Substitutions in a nanobody against the EH domain of UBA domain-containing protein 8

The target was the EH domain of UBA domain-containing protein 8 from Schizosaccharomyces pombe.

Target sequence: DRSNFYQLFSKIDNENKGYIVGGEAVPFFMASHLDSEELARIWDTVDTQDRGYIDKDEFAVAMEIIKLRLSGKSLASILAYDDNPTEPTMQQNLVSDDT

Starting nanobody, numbered sequentially along the chain: EVQLVESGGGLVQPGRSLTLSCAASGFTDSIGSMGWYRQAPGKQRELVAAIADGRTYYADSVKGRFTISRDNAKNSIYLQMNSLRPEDTALYYCAAFLSFSEGPPYWGQGTQVTVSS

Computed backbone of the complex, before any changes:
């Protein structure tokens, strides 16, 4: 669960700012051995407001993505929330033939 | 028993070079990544460079002037600092990060670099 990531976050954020900047996070993410391009995509995914820092919840999401990637899933599939096969739900009520 | 020992700091004139060294000892597991941080008086500590598996990261302020390298056999890293500027003056810390999702980094005690006429 996320509690272990929150504990780790609090140890990285040793000044209790409530957020960590990229300089505090980069070496932890690099220890995953994922390449810089993948780590940058993960960061951009969780830093949704493009602030250059992330809070504990955003950090926990990043850690979950990294763990899934290390378990063998492709980054594309992990990040595919927008690439899920779209049922035309948006129109769609279609109603349709839904069962 | 875990130790990170920095060396190589000193007083140098602007435009000159220094090489910092950091030796890690007492670690029972492989170190996943290592890095150099610096802290100038009155400022927060900032990441200067990091290295994992030959992959490197540099802060924008030092790109092109500083080079990090690692000797995996000795669990040591080096920071070659060229074209030093007064704003590079800081206490430089070595840090080591174990495998992903382990605890916080281990820190050295730091070595002072002073760039001044």
């Amino acid at each position: 669960d996320r509690s272990n990531f929150y504990q780790l976050f609090s140890k990285i954020d040793n000044e209790n700012k409530g957020y960590i900047v990229g300089g505090e996070a980069v070496p932890f993410f690099m220890a995953s051995h994922l390449d810089s391009e993948e780590l940058a995509r993960i960061w951009d995914t969780v830093d949704t407001q493009d602030r250059g820092y992330i809070d504990k919840d955003e950090f926990a999401v990043a850690m979950e993505i990294i763990k899934l990637r290390l378990s063998g899933k492709s980054l594309a599939s992990i990040l595919a929330y927008d690439d899920n096969p779209t049922e035309p739900t948006m129109q769609q009520n279609l109603v349709s033939d839904d069962t | 028993e875990v130790q990170l020992v920095e060396s190589g700091g000193g007083l140098v004139q602007p435009g000159r070079s220094l090489t910092l060294s950091c030796a890690a000892s007492g670690f029972t597991d492989s170190i996943g990544s290592m890095g150099w941080y610096r802290q100038a008086p009155g400022k927060q500590r900032e990441l200067v460079a990091a290295i994992a598996d030959g992959r490197t990261y540099y802060a924008d302020s030092v790109k092109g002037r500083f080079t990090i390298s690692r000797d995996n056999a000795k669990n040591s890293i080096y920071l070659q600092m060229n074209s030093l500027r007064p704003e590079d003056t800081a206490l430089y810390y070595c840090a080591a990060f174990l495998s992903f999702s382990e605890g916080p980094p281990y820190w050295g005690q730091g070595t002072q670099v002073t760039v001044s006429s």

All structures and binding outcomes here were predicted from a modelled interface, and none was measured.

Once S30R+S33A+S101P was made in step 1, the predicted interaction with the target was strengthened, and this became the running best. In CDR1, Ser33 had hydrogen-bonded to the backbone of target Pro27; alanine gave that up but still lay against target Met30 and Ala31. In CDR3, Pro101 reached target Lys67, where serine had found no lasting partner, while binder position 30 stayed free. Added packing or a stiffer loop may have helped, but no single substitution could be credited.

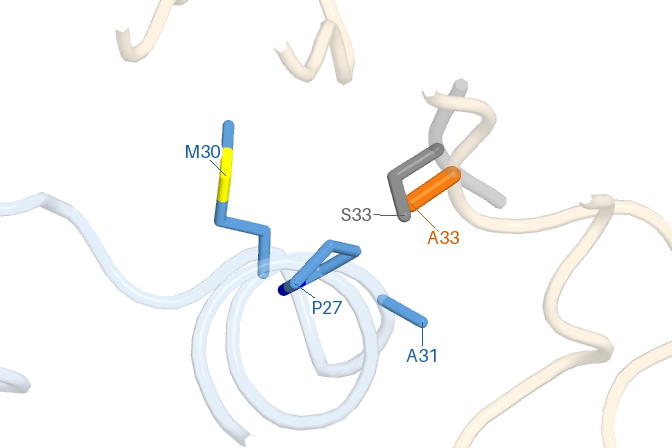
S33A beside target Pro27, Met30 and Ala31, with the old side chain gray, the new one orange and target residues blue. The close-ups each come from a single predicted structure, whose polar contacts are dashed; the discussion ignores those that don't recur across predictions.

What A52G+E102D+P104D+P105V did in step 2 was boost predicted binding greatly, and all four were carried forward. Binder Pro104 had rested on target Lys11. Now Asp104 formed a salt bridge with that lysine, and Val105 covered target Lys11 and Ile12, which Pro105 had not engaged. Binder Gly52 only grazed target Met30, where alanine had packed, and position 102 remained unengaged. Framework Tyr37, Gln39 and Arg45 gained hydrogen bonds to the target's Glu24 backbone, Glu15 and Asn14, respectively, suggesting that the nanobody had settled differently as a whole.

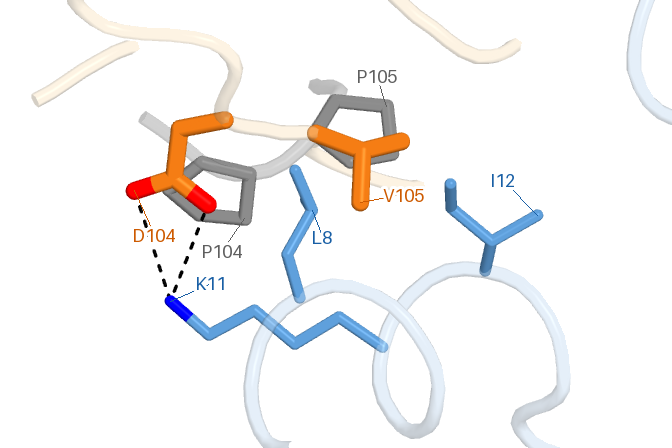
P104D+P105V with target Leu8, Lys11 and Ile12.

In step 3, R55D seemed to diminish predicted affinity. The CDR2 arginine had lain along target Met30 and hydrogen-bonded to the Leu34 backbone. Aspartate scarcely reached Met30, and nearby binder Asp53 lost its hold on target His33. A short carboxylate probably could not replace a long hydrogen-bond donor, particularly near the target's acidic Asp35.

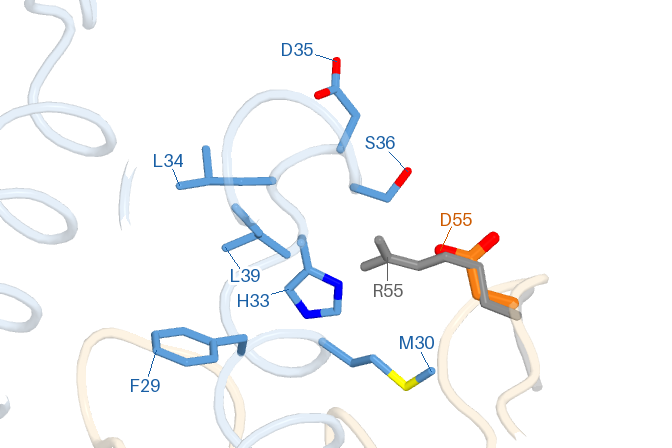
R55D and the target segment around Met30, His33, Leu34 and Asp35.

For G32N, in step 4, the computed affinity showed a decline from the running best. Asparagine in CDR1 sat against target Ala31, which glycine had only brushed, and framework Arg45 gained a salt bridge to target Glu15. However, binder Ala33 and Ala50 came off target Met30, and binder Ser99 lost its hydrogen bond to target His33. The added side chain may have wedged its neighbours away.

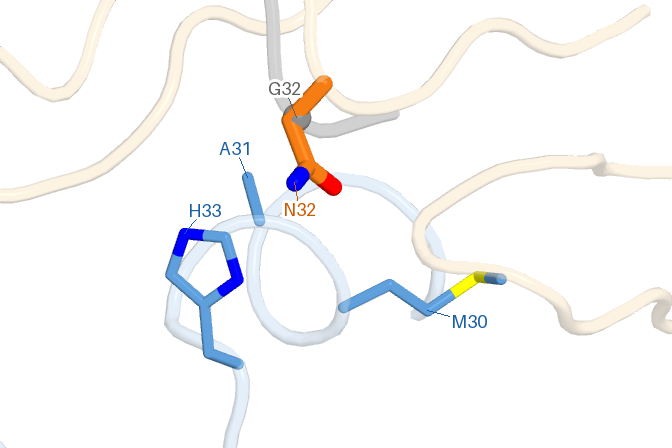
G32N next to target Met30, Ala31 and His33.

As a variant of the running best, M34Y+A50S+Y57S+F97L in step 5 was predicted to be a far weaker binder. Binder Ser50 kept alanine's contact with target Pro27 but not Met30, and Ser57 hardly met target Val26, where the tyrosine had rested. Binder Leu97 retained the phenylalanine's partners, target Pro27 and Phe28, and position 34 stayed marginal. With binder Ala33 and Arg55 also leaving Met30, the likely cost was poorer coverage of this hydrophobic patch.

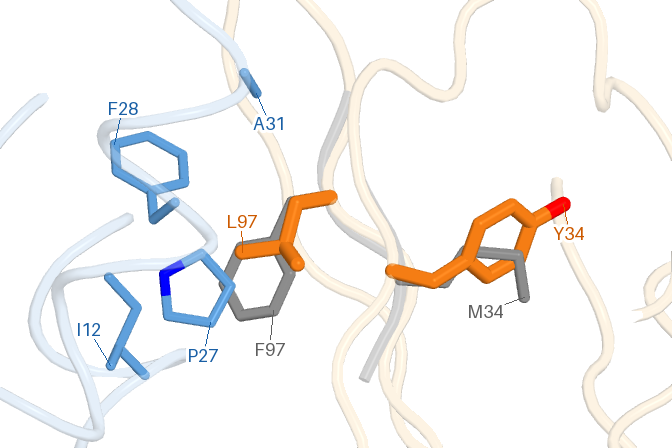
F97L+M34Y with target Ile12, Pro27, Phe28 and Ala31.

Step 6 brought G52L+D53M+S99T, and predicted binding went steeply downward. Binder Leu52 reached target Met30 and His33 as glycine had not, but binder Met53 and Thr99 lacked the hydrogen bonds that Asp53 and Ser99 had made to His33. Binder Ala33, Ala50 and Arg55 lost Met30, although Tyr57 picked it up. The new packing apparently did not repay what was displaced.

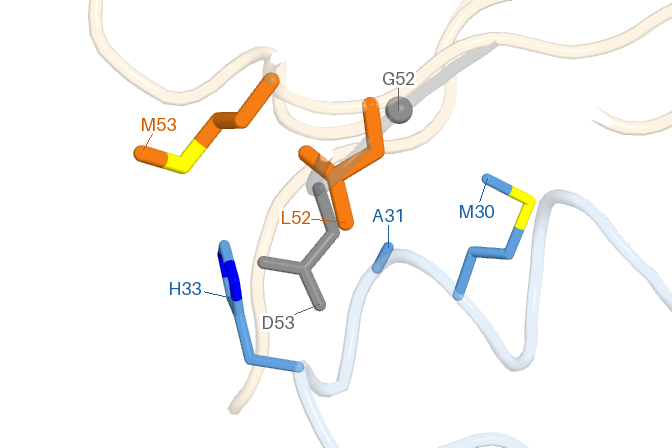
G52L+D53M facing target Met30, Ala31 and His33.

Once A33S+D102E+D104A was made in step 7, the modelled interaction was preserved at about the level of the running best, which was retained. Binder Ser33 recovered its hydrogen bond to the target Pro27 backbone while keeping alanine's packing, and position 102 still had no partner. Binder Ala104 gave up the salt bridge to target Lys11 and merely skimmed Leu8. Either gain and loss cancelled, or neither interaction was worth much.

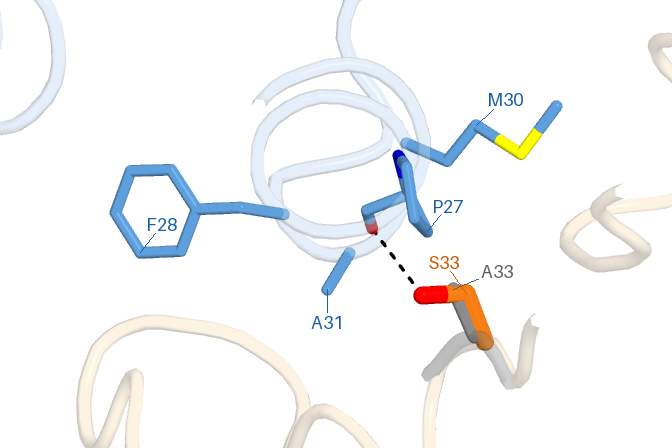
A33S among target Pro27, Phe28, Met30 and Ala31.

What G103S did in step 8 was boost predicted binding slightly, and it joined the running best. The CDR3 glycine had been just within reach of target Leu8, and serine added only a glancing approach to target Met63. Such contacts explained little; reduced loop flexibility was one possible reason.

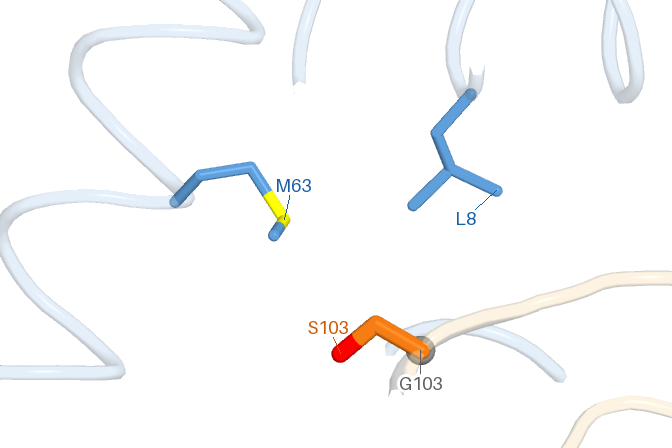
G103S near target Leu8 and Met63.

In step 9, T56D+L98I+F100S seemed to leave predicted affinity essentially intact, and it was not kept. Binder positions 56 and 98 stayed peripheral. Binder Phe100 had filled a pocket lined by target Phe28, Ala31, Ser32, Met63, Ile66 and Leu70, whereas serine kept only the Ser32 contact and the main-chain hydrogen bond with Ala31. The contacts did not explain why losing so much packing was tolerated.

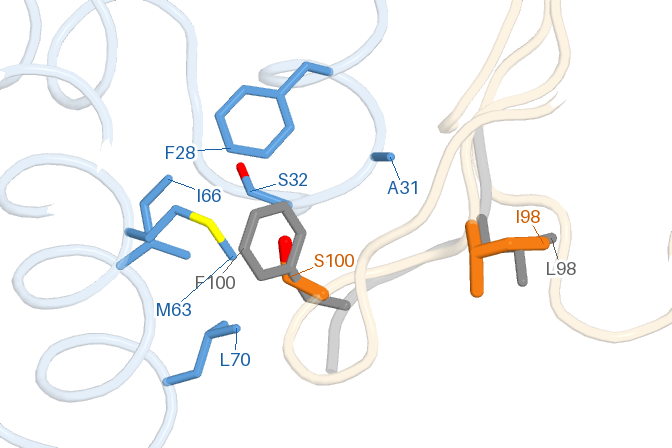
F100S+L98I with target Phe28, Ala31, Ser32, Met63, Ile66 and Leu70.

For D53W+R55I+F97M, in step 10, the computed affinity showed a large decline from the running best. Binder Trp53 still leaned on target His33, but without aspartate's hydrogen bond. Binder Arg55, by now hydrogen-bonded to target Ser36 as well as the Leu34 backbone, gave way to an isoleucine that simply lay against Met30, Asp35 and Ser36. Binder Met97 held target Pro27 and Phe28 but lost Ile12. Stripping CDR2 of these polar bonds plausibly contributed, in keeping with step 3.

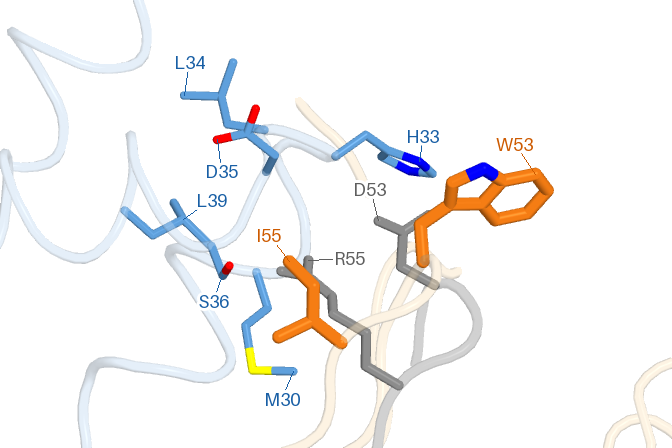
R55I+D53W along target Met30, His33, Leu34, Asp35 and Ser36.

As a variant of the running best, G32I+A33S+S103D+V105L in step 11 was expected to bind far more weakly. Binder Ile32 pressed on target Ala31 and His33, which glycine had hardly met, while Ser33 bonded to the target Pro27 backbone without alanine's packing on Pro27 and Met30. Binder Leu105 kept target Lys11 but lost Ile12, and Asp103 remained at the margin. Since Ser33 had packed normally in step 7, bulk at position 32 was again a suspect, though not an isolated one.

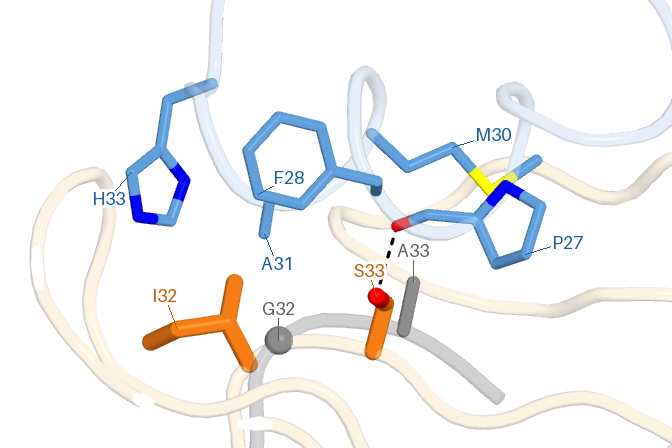
A33S+G32I beside target Pro27, Met30, Ala31 and His33.

Step 12 brought T56I, and predicted binding moved in neither direction, so the running best stood. Both threonine and isoleucine only skirted target Met30. Binder Tyr57 picked up target Ser96 and Thr99 in the probably flexible C-terminal tail, while some framework packing was lost, to no evident net effect.

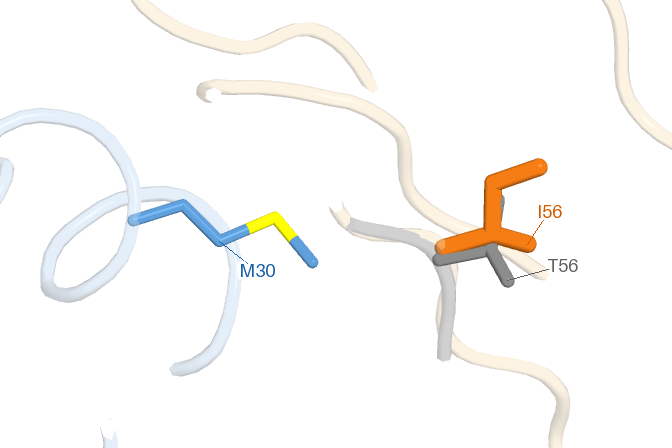
T56I and target Met30.

Once F100M was made in step 13, the predicted interaction was undermined. Methionine occupied the same target pocket and kept the main-chain hydrogen bond, losing only the packing against target Ala31. A flexible chain might fit less well than a ring, but serine's tolerance in step 9, albeit alongside other substitutions, left the cause unclear.

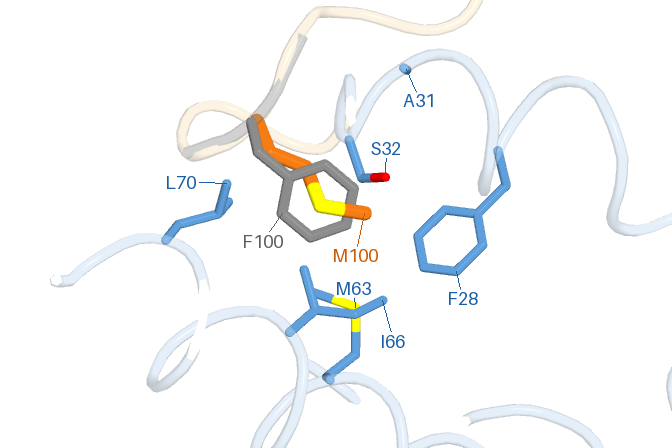
F100M amid target Phe28, Ala31, Ser32, Met63, Ile66 and Leu70.

For A50M+T56K+S103V, in step 14, the computed affinity fell below that of the running best. Binder Met50 met target Pro27 and Met30 as alanine had, Lys56 stayed peripheral, and Val103 sat more closely than serine on target Leu8 and Met63. Yet binder Ala33 left target Pro27, and framework Tyr37 lost its hydrogen bond and packing with target Glu24. The larger residue at position 50 may have propped the surfaces apart.

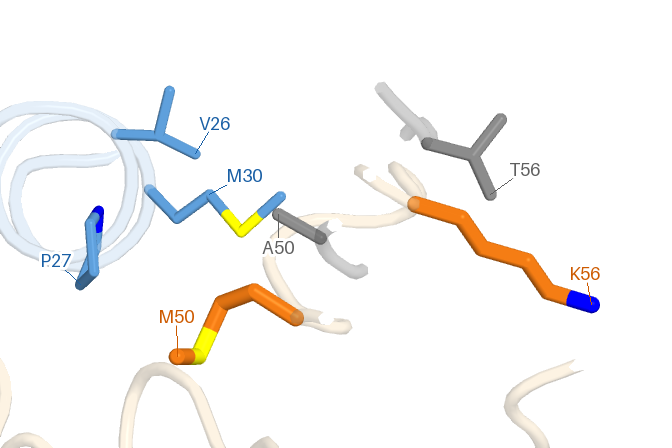
A50M+T56K with target Val26, Pro27 and Met30.

The overall best was the step 8 design, carrying S30R+S33A+A52G+S101P+E102D+G103S+P104D+P105V. It had a confidently modelled interface and was predicted to bind far better than the start.

Final sequence: EVQLVESGGGLVQPGRSLTLSCAASGFTDRIGAMGWYRQAPGKQRELVAAIGDGRTYYADSVKGRFTISRDNAKNSIYLQMNSLRPEDTALYYCAAFLSFPDSDVYWGQGTQVTVSS

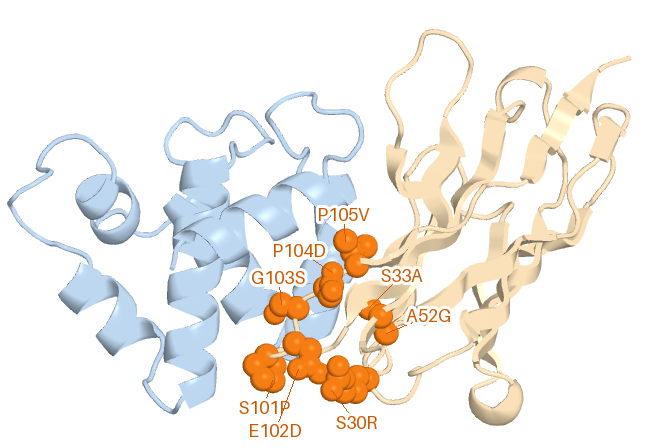
The whole final complex, with the target pale blue, the binder pale orange and side chains that differ from the start as orange spheres.

The predictions favored a binder lying close against target Val26, Pro27, Phe28 and Met30, with small residues at binder positions 32, 33, 50 and 52, flanked by Leu47 and the aromatic Tyr57 and Phe97. Target His33, Leu34 and Ser36 were best served by hydrogen-bonding side chains, namely binder Asp53, Arg55 and Ser99. Elsewhere the favored design placed Val105 on target Lys11 and Ile12, supported by hydrogen bonds from framework Tyr37, Gln39, Gln44, Arg45 and Trp107. Binder Asp104 paired with Lys11, and phenylalanine was preferred to methionine at position 100, although neither the salt bridge nor the ring appeared indispensable. Single substitutions argued against binder Asn32, Asp55 and Met100. Less directly, the combined ones argued against bulk at positions 50 and 52 and against trading CDR2 hydrogen bonds for hydrophobic contact.